# Substitutions in a nanobody against a HicB family antitoxin

The target is a type II toxin-antitoxin system HicB family antitoxin from Vagococcus.

Target sequence: MKKIYPAVFSEEEAGGYYIQFPDLEGNGTQGDTLEEGLDFASDYLGIVLSDLVEHNESLPKPSNIKDISVKDDEFVTLIEVDLSEYIQDNRLSRTNTNIPVWLKTRAEKQGINFSKLLTEALMNKLEV

Starting nanobody, numbered sequentially like the target: QVQLQESGGGLVQAGGSLRLSCKASGITEGIHIMTWYRQAPGKERELVALISRSQKSRTVDSVKGRFTISRDNVQNTVYLEMNNLKPEDTAVYYCNAWDYRESEDYWGQGTQVTVSS

Predicted starting complex, target first:
């Protein structure tokens, strides 16, 4: 469950970075170095997004990185997180469904993974 | 509307401990992340720790192992347990919450922590 959002890194006077996500609410996070900042930004993203999912909120749509304006002491980069590492109840559950035989047969011949496709469709419908 | 009320600050000797509390009142359904910040005299405000409603937390490296954030969702209260306090921990500590549904930023008034040598 990989998610990618742009983050703005702002240089602090004492060194290090403030890190804010234009598409998320909140004050973001910080790091004392670029490497630490990237790690904390990913962890912050995972914490925020997983909490929204787990409390029945839809996820905000990520902005296009090209649409984000930055000041002279700022830069933007993409932050990636695997949200499956943060979801408490990410266990798989069996669901039985009925679909037309002709559809099932064609899908199986093409090697379509039904569980993966159903998961993706549900995530799209729920906006998560 | 959300109001944040901090308590638990004070004067303590180096090596001592304090427990800060931040109670959120009002309509709190949109609050997902609560955060402790601190600001020492003449310095920028800095993040200390954050915690989600699902109890996921992050503590900055400078206080890792000494400070622990926790959250009681029944009482709508966030705690900062501060152990092995050092003079450099002297600051005003602020509680912060974002109301995701209202797009509002809420801050407490701050509570002073003073660590003497």
């Amino acid at each position: 469950m990989k998610k990618i959002y742009p983050a703005v890194f702002s240089e602090e006077e004492a060194g290090g970075y403030y890190i804010q996500f234009p598409d998320l609410e909140g004050n973001g996070t910080q790091g004392d170095t670029l490497e630490e900042g990237l790690d904390f930004a990913s962890d912050y993203l995972g914490i925020v997004l997983s909490d929204l999912v787990e409390h029945n909120e839809s996820l905000p749509k990520p902005s296009n990185i090209k649409d984000i304006s930055v000041k002279d002491d700022e830069f933007v980069t993409l932050i990636e997180v695997d949200l499956s590492e943060y979801i408490q109840d990410n266990r798989l559950s069996r669901t039985n469904t009925n679909i037309p035989v002709w559809l099932k047969t064609r899908a199986e011949k093409q090697g379509i993974n039904f569980s993966k496709l159903l998961t993706e469709a549900l995530m799209n419908k729920l906006e998560v | 509307q959300v109001q944040l009320q901090e308590s638990g600050g004070g004067l303590v000797q180096a090596g001592g401990s304090l427990r800060l509390s931040c109670k959120a009142s009002g309509i709190t359904e949109g609050i997902h992340i609560m955060t402790w910040y601190r600001q020492a005299p003449g310095k920028e405000r800095e993040l200390v720790a954050l915690i989600s409603r699902s109890q996921k937390s992050r503590t900055v490296d400078s206080v890792k192992g000494r400070f622990t954030i926790s959250r009681d969702n029944v009482q709508n209260t966030v705690y900062l347990e501060m152990n092995n306090l050092k003079p450099e921990d002297t600051a005003v500590y602020y509680c912060n919450a974002w109301d995701y549904r209202e797009s509002e930023d809420y801050w407490g008034q701050g509570t002073q922590v003073t660590v003497s040598s």

All structures here, and all judgments of whether binding rises, falls or holds, are computed rather than measured.

## H32→K + S103→N

The mutant H32→K + S103→N is a better predicted binder and becomes the working design. In CDR1, H32 hydrogen-bonds to target D51 and rests against target D51 and L52. Lysine keeps the L52 contact and forms a salt bridge with target E57. Nanobody R53 gains salt bridges to target D51 and E57, while nanobody R101 loses its bridge to E57.

In CDR3, N103 only grazes target E25, to which serine made a hydrogen bond. Positive charge near an acidic patch plausibly explains the gain, but this pair does not separate the substitutions.

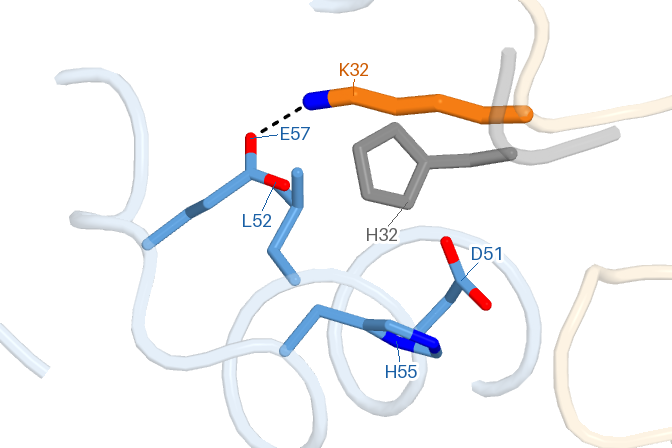
H32→K beside target D51, L52, H55 and E57, with the old side chain gray, the new one orange and target residues blue. These views use one predicted model apiece and draw its polar contacts as dashes; the discussion ignores those that don't recur across predictions.

## K32→Y + S54→R

Combining K32→Y with S54→R is predicted to impair binding severely. No reliable complex emerges, so the new contacts are unknown. Tyrosine cannot make lysine's salt bridge to target E57, and arginine may be too large for the CDR2 site where S54 hydrogen-bonds to target D51 and E54. The working design keeps K32 and S54.

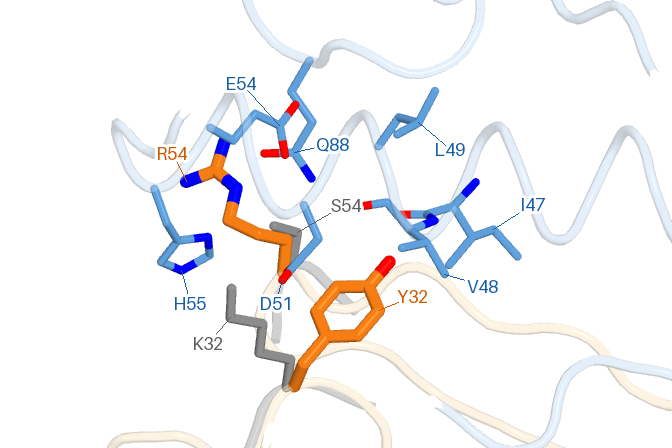
K32→Y + S54→R laid onto the earlier pose, near target I47, V48, D51, E54 and H55.

## K56→N + D105→N

K56→N + D105→N is predicted to improve binding, and both substitutions are carried forward. In CDR2, asparagine preserves lysine's packing against target I47 and Y86 and its hydrogen bond to the Y86 backbone. It trades a salt bridge with target E54 for hydrogen bonds to target S50 and Q88.

In CDR3, D105 scarcely reaches target N27, whereas N105 hydrogen-bonds to it. An amide can both donate and accept hydrogen bonds, which may suit both sites, though the credit cannot be divided.

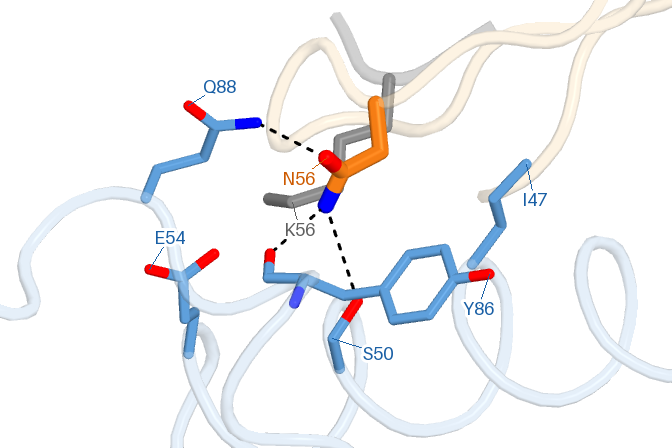
K56→N among target I47, S50, E54, Y86 and Q88.

## L50→F

L50→F gives a poorer predicted binder, so leucine stays. Both side chains, in CDR2, lie against target Y44 and I47, and the ring finds no new partner. Meanwhile, nanobody N56 stops packing against target Y86, and nanobody Y100 loses its hydrogen bond to the backbone of target E25. The extra bulk may shift the nanobody enough to disturb these contacts.

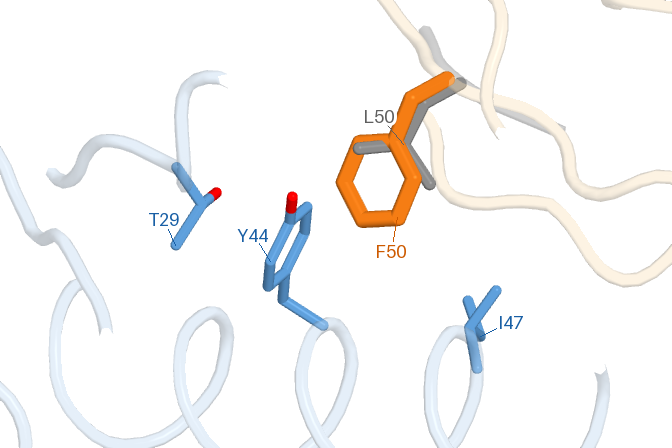
L50→F with target T29, Y44 and I47.

## R53→Q + W98→F

The pair R53→Q + W98→F is predicted to be highly damaging and is dropped. The mutant cannot be placed on the target with confidence. R53, in CDR2, forms salt bridges with target D51 and E57 and leans on target H55, and neutral glutamine cannot replace that charge. W98, in CDR3, covers target G26 and N27, where phenylalanine would offer less surface. Either loss could be responsible.

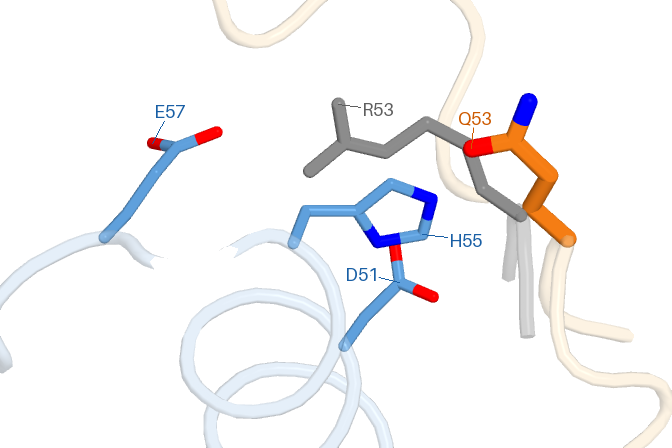
R53→Q near target D51, H55 and E57.

## N56→K + W98→Y

With N56→K + W98→Y, the nanobody is a poorer predicted binder, and the working design stands. Lysine recovers the salt bridge to target E54 but gives up the hydrogen bonds to target S50 and Q88. Tyrosine lies against target E25 and G26, where tryptophan touched G26 and N27. The result fits a preference for asparagine at 56, although the smaller ring at 98 could equally explain it.

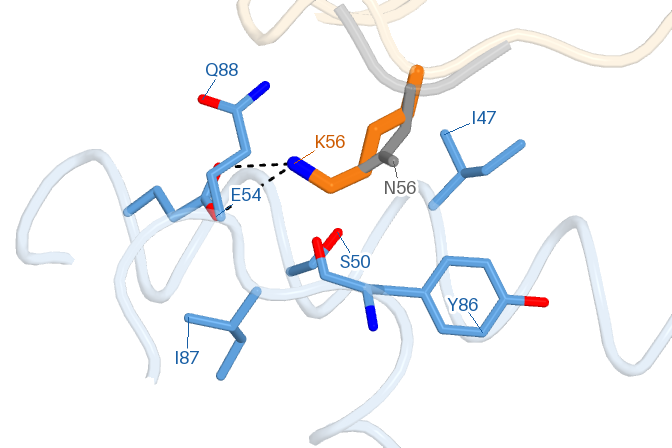
N56→K among target I47, S50, E54, Y86, I87 and Q88.

## N56→V

N56→V is predicted to impair binding and is not kept. Valine packs against target I47 and Q88, but its hydrocarbon side chain cannot make asparagine's hydrogen bonds to target S50, Q88 and the Y86 backbone. Nanobody R58 also loses its salt bridge to target D39, and new framework hydrogen bonds to target Y18 apparently do not compensate. This single substitution suggests that packing alone is insufficient at 56.

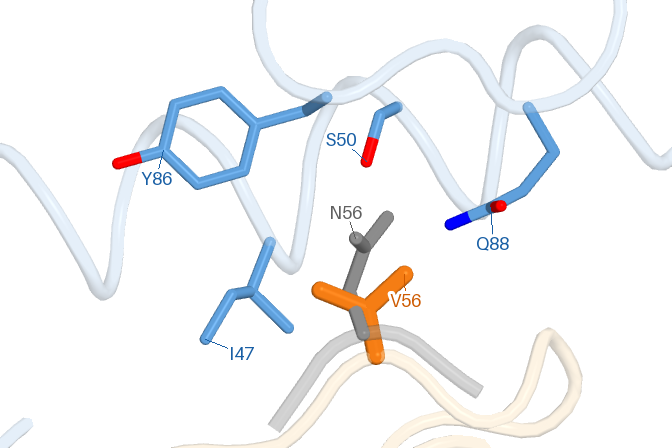
N56→V with target I47, S50, Y86 and Q88.

## S52→Y

S52→Y makes a far poorer predicted binder, with no dependable model of the complex. S52, in CDR2, sits against target D51, which the neighboring nanobody residues R53 and S54 also grip. A ring probably lacks room here and would push the loop off the target helix. Serine remains.

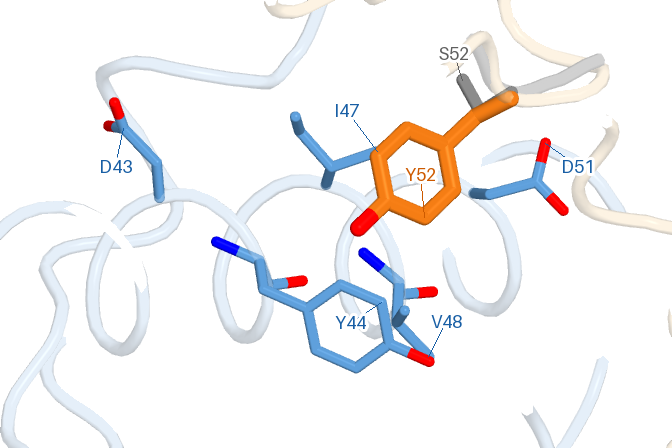
S52→Y laid onto the earlier pose, near target D43, Y44, I47, V48 and D51.

## N56→D

N56→D is predicted to be tolerated, with no clear gain, so the working design retains asparagine. Aspartate keeps the packing against target I47 and the hydrogen bond to target S50. It loses the contacts with target Y86 and Q88 and brings negative charge close to target E54, at surprisingly little cost. Set beside valine, it suggests that a short polar side chain bonded to S50 is what matters here.

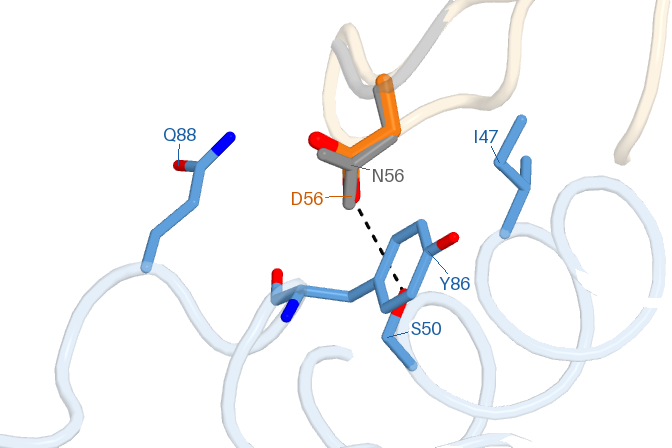
N56→D with target I47, S50, Y86 and Q88.

## S52→W

The substitution S52→W is predicted to be severely damaging and is discarded. Tryptophan replaces the small serine that rests on target D51, and no credible binding arrangement results. Tyrosine and tryptophan have each now been tested alone, which strengthens the inference that position 52 has little spare space.

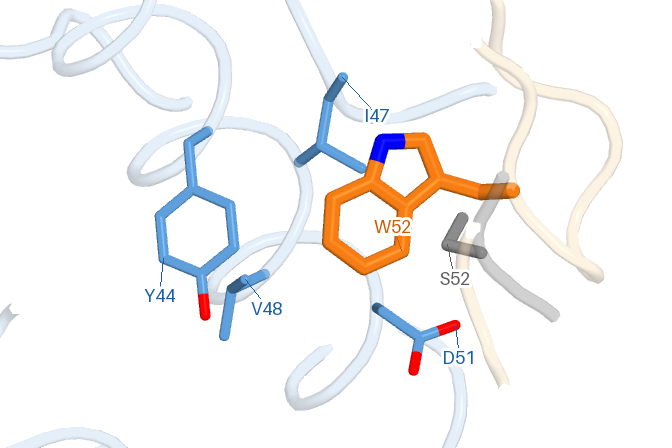
S52→W near target Y44, I47, V48 and D51.

## I33→V + S54→R

Together, I33→V and S54→R are predicted to impair binding greatly, and neither is adopted. The complex is too uncertain for its contacts to be read. Valine shortens the CDR1 side chain that touches target V48, while arginine replaces the serine bonded to target D51 and E54.

S54→R is common to this mutant and the earlier one with K32→Y, making it the likelier cause, though it is never tested alone. Nearby acidic residues may not help if an arginine cannot fit.

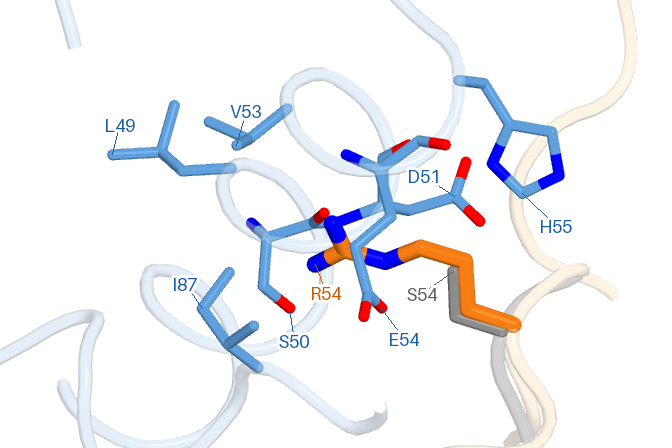
S54→R laid onto the earlier pose, near target S50, D51, E54 and H55.

## N103→S

N103→S is predicted to be advantageous and enters the working design. Restoring the original serine turns a glancing contact with target E25 back into a hydrogen bond, probably because the short hydroxyl side chain is better placed to meet the carboxylate. Framework L47 also gains packing against target Q30, and nanobody L50 against target F40. In hindsight, H32→K probably supplied the first mutant's gain, although other positions have changed since.

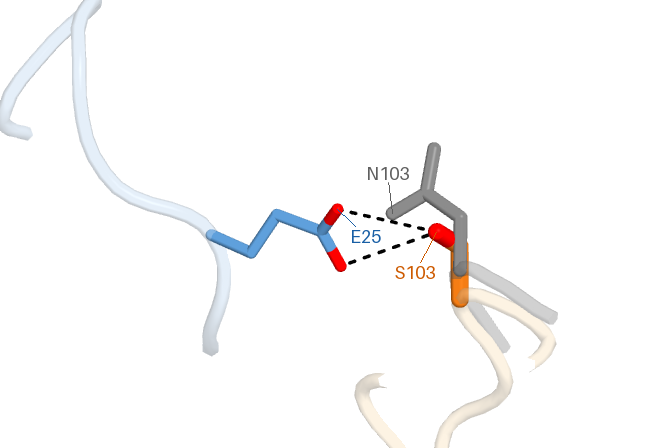
N103→S beside target E25.

## R53→Y + S54→G

The mutant R53→Y + S54→G is a much poorer predicted binder and is set aside. It removes the charge that pairs with target D51 and E57, along with the hydroxyl at the target's D51 and E54. The nanobody docks differently, with Y53 against target F40 and the G54 backbone hydrogen-bonded to target D43. These CDR2 residues seem to help fix the nanobody's position along the helix, though their separate shares are unknown.

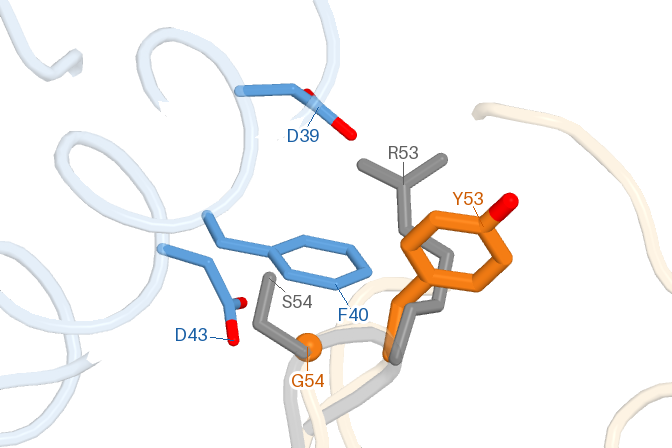
R53→Y + S54→G with the old binder laid onto the new pose, near target D39, F40 and D43.

## S54→N

S54→N is predicted to leave binding essentially unchanged, and serine is retained. Asparagine keeps the backbone hydrogen bond to target D51 and the hydrogen bond to target E54. It exchanges serine's side-chain bond to D51 for bonds to target S50, and packs against target D51, E54 and Q88. A modestly larger polar residue appears to fit, but its added contacts bring no evident benefit.

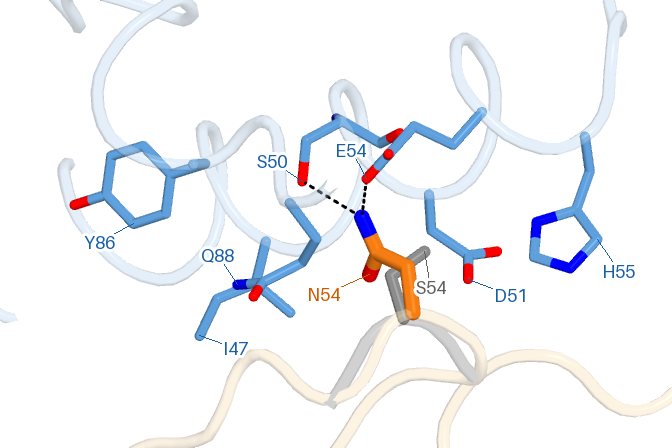
S54→N among target I47, S50, D51, E54, H55, Y86 and Q88.

## Y100→H

Y100→H is predicted to be neutral, so the working design keeps tyrosine. In CDR3, both rings rest against target E25. Tyrosine hydrogen-bonds to that residue's backbone and histidine to its side chain, so either polar ring seems able to serve.

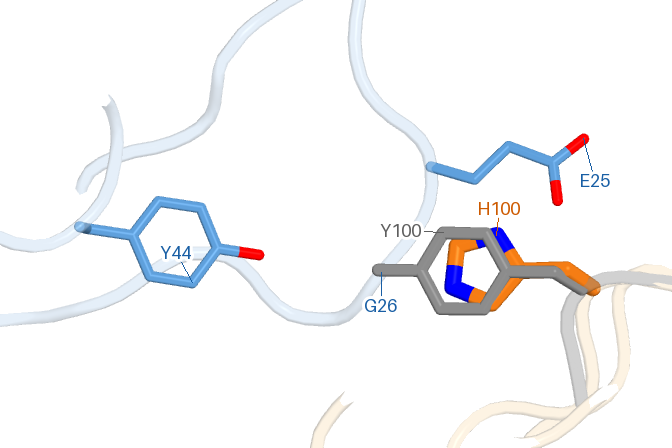
Y100→H with target E25, G26 and Y44.

## The resulting design

The best design overall carries H32→K + K56→N + D105→N, with serine restored at 103. It is a far better predicted binder than the starting nanobody, and its interface is modelled with confidence.

Final sequence: QVQLQESGGGLVQAGGSLRLSCKASGITEGIKIMTWYRQAPGKERELVALISRSQNSRTVDSVKGRFTISRDNVQNTVYLEMNNLKPEDTAVYYCNAWDYRESENYWGQGTQVTVSS

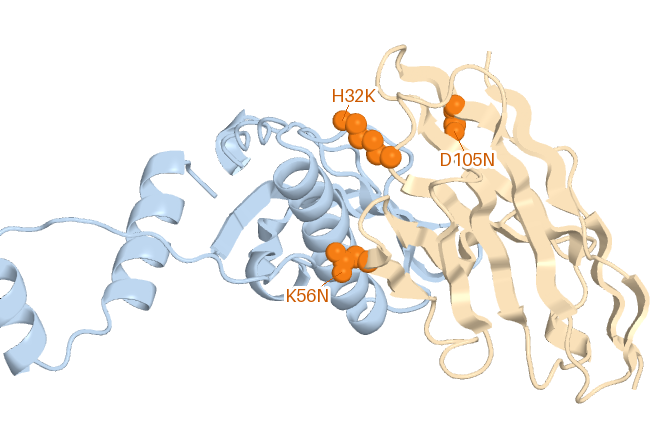
The whole final complex, with the target pale blue, the nanobody pale orange and side chains that differ from the start as orange spheres.

## What this target wants from a binder

The predictions favor a CDR2 fitted closely to the target helix around D51, with positive charge facing nearby acidic residues. Nanobody K32 and R53 pair with target E57, and R53 also with D51. Nanobody R58, never varied, pairs with target D39 and D43.

Between these charges, compact polar side chains are favored: serine at nanobody position 52, serine or asparagine at 54, and asparagine or aspartate at 56, bonded to target S50. Leucine is preferred to phenylalanine at 50, against target F40, Y44 and I47.

In CDR3, the predictions favor serine at 103 and accept tyrosine or histidine at 100, all hydrogen-bonding to target E25. Nanobody W98 covers target E25 and G26, and N105 bonds to target N27, though neither position is tested alone.

The clearest changes to avoid are large rings at 52, phenylalanine at 50 and valine at 56. Arginine at 54 and the replacement of R53 or W98 are also suspect, on the evidence of paired substitutions only.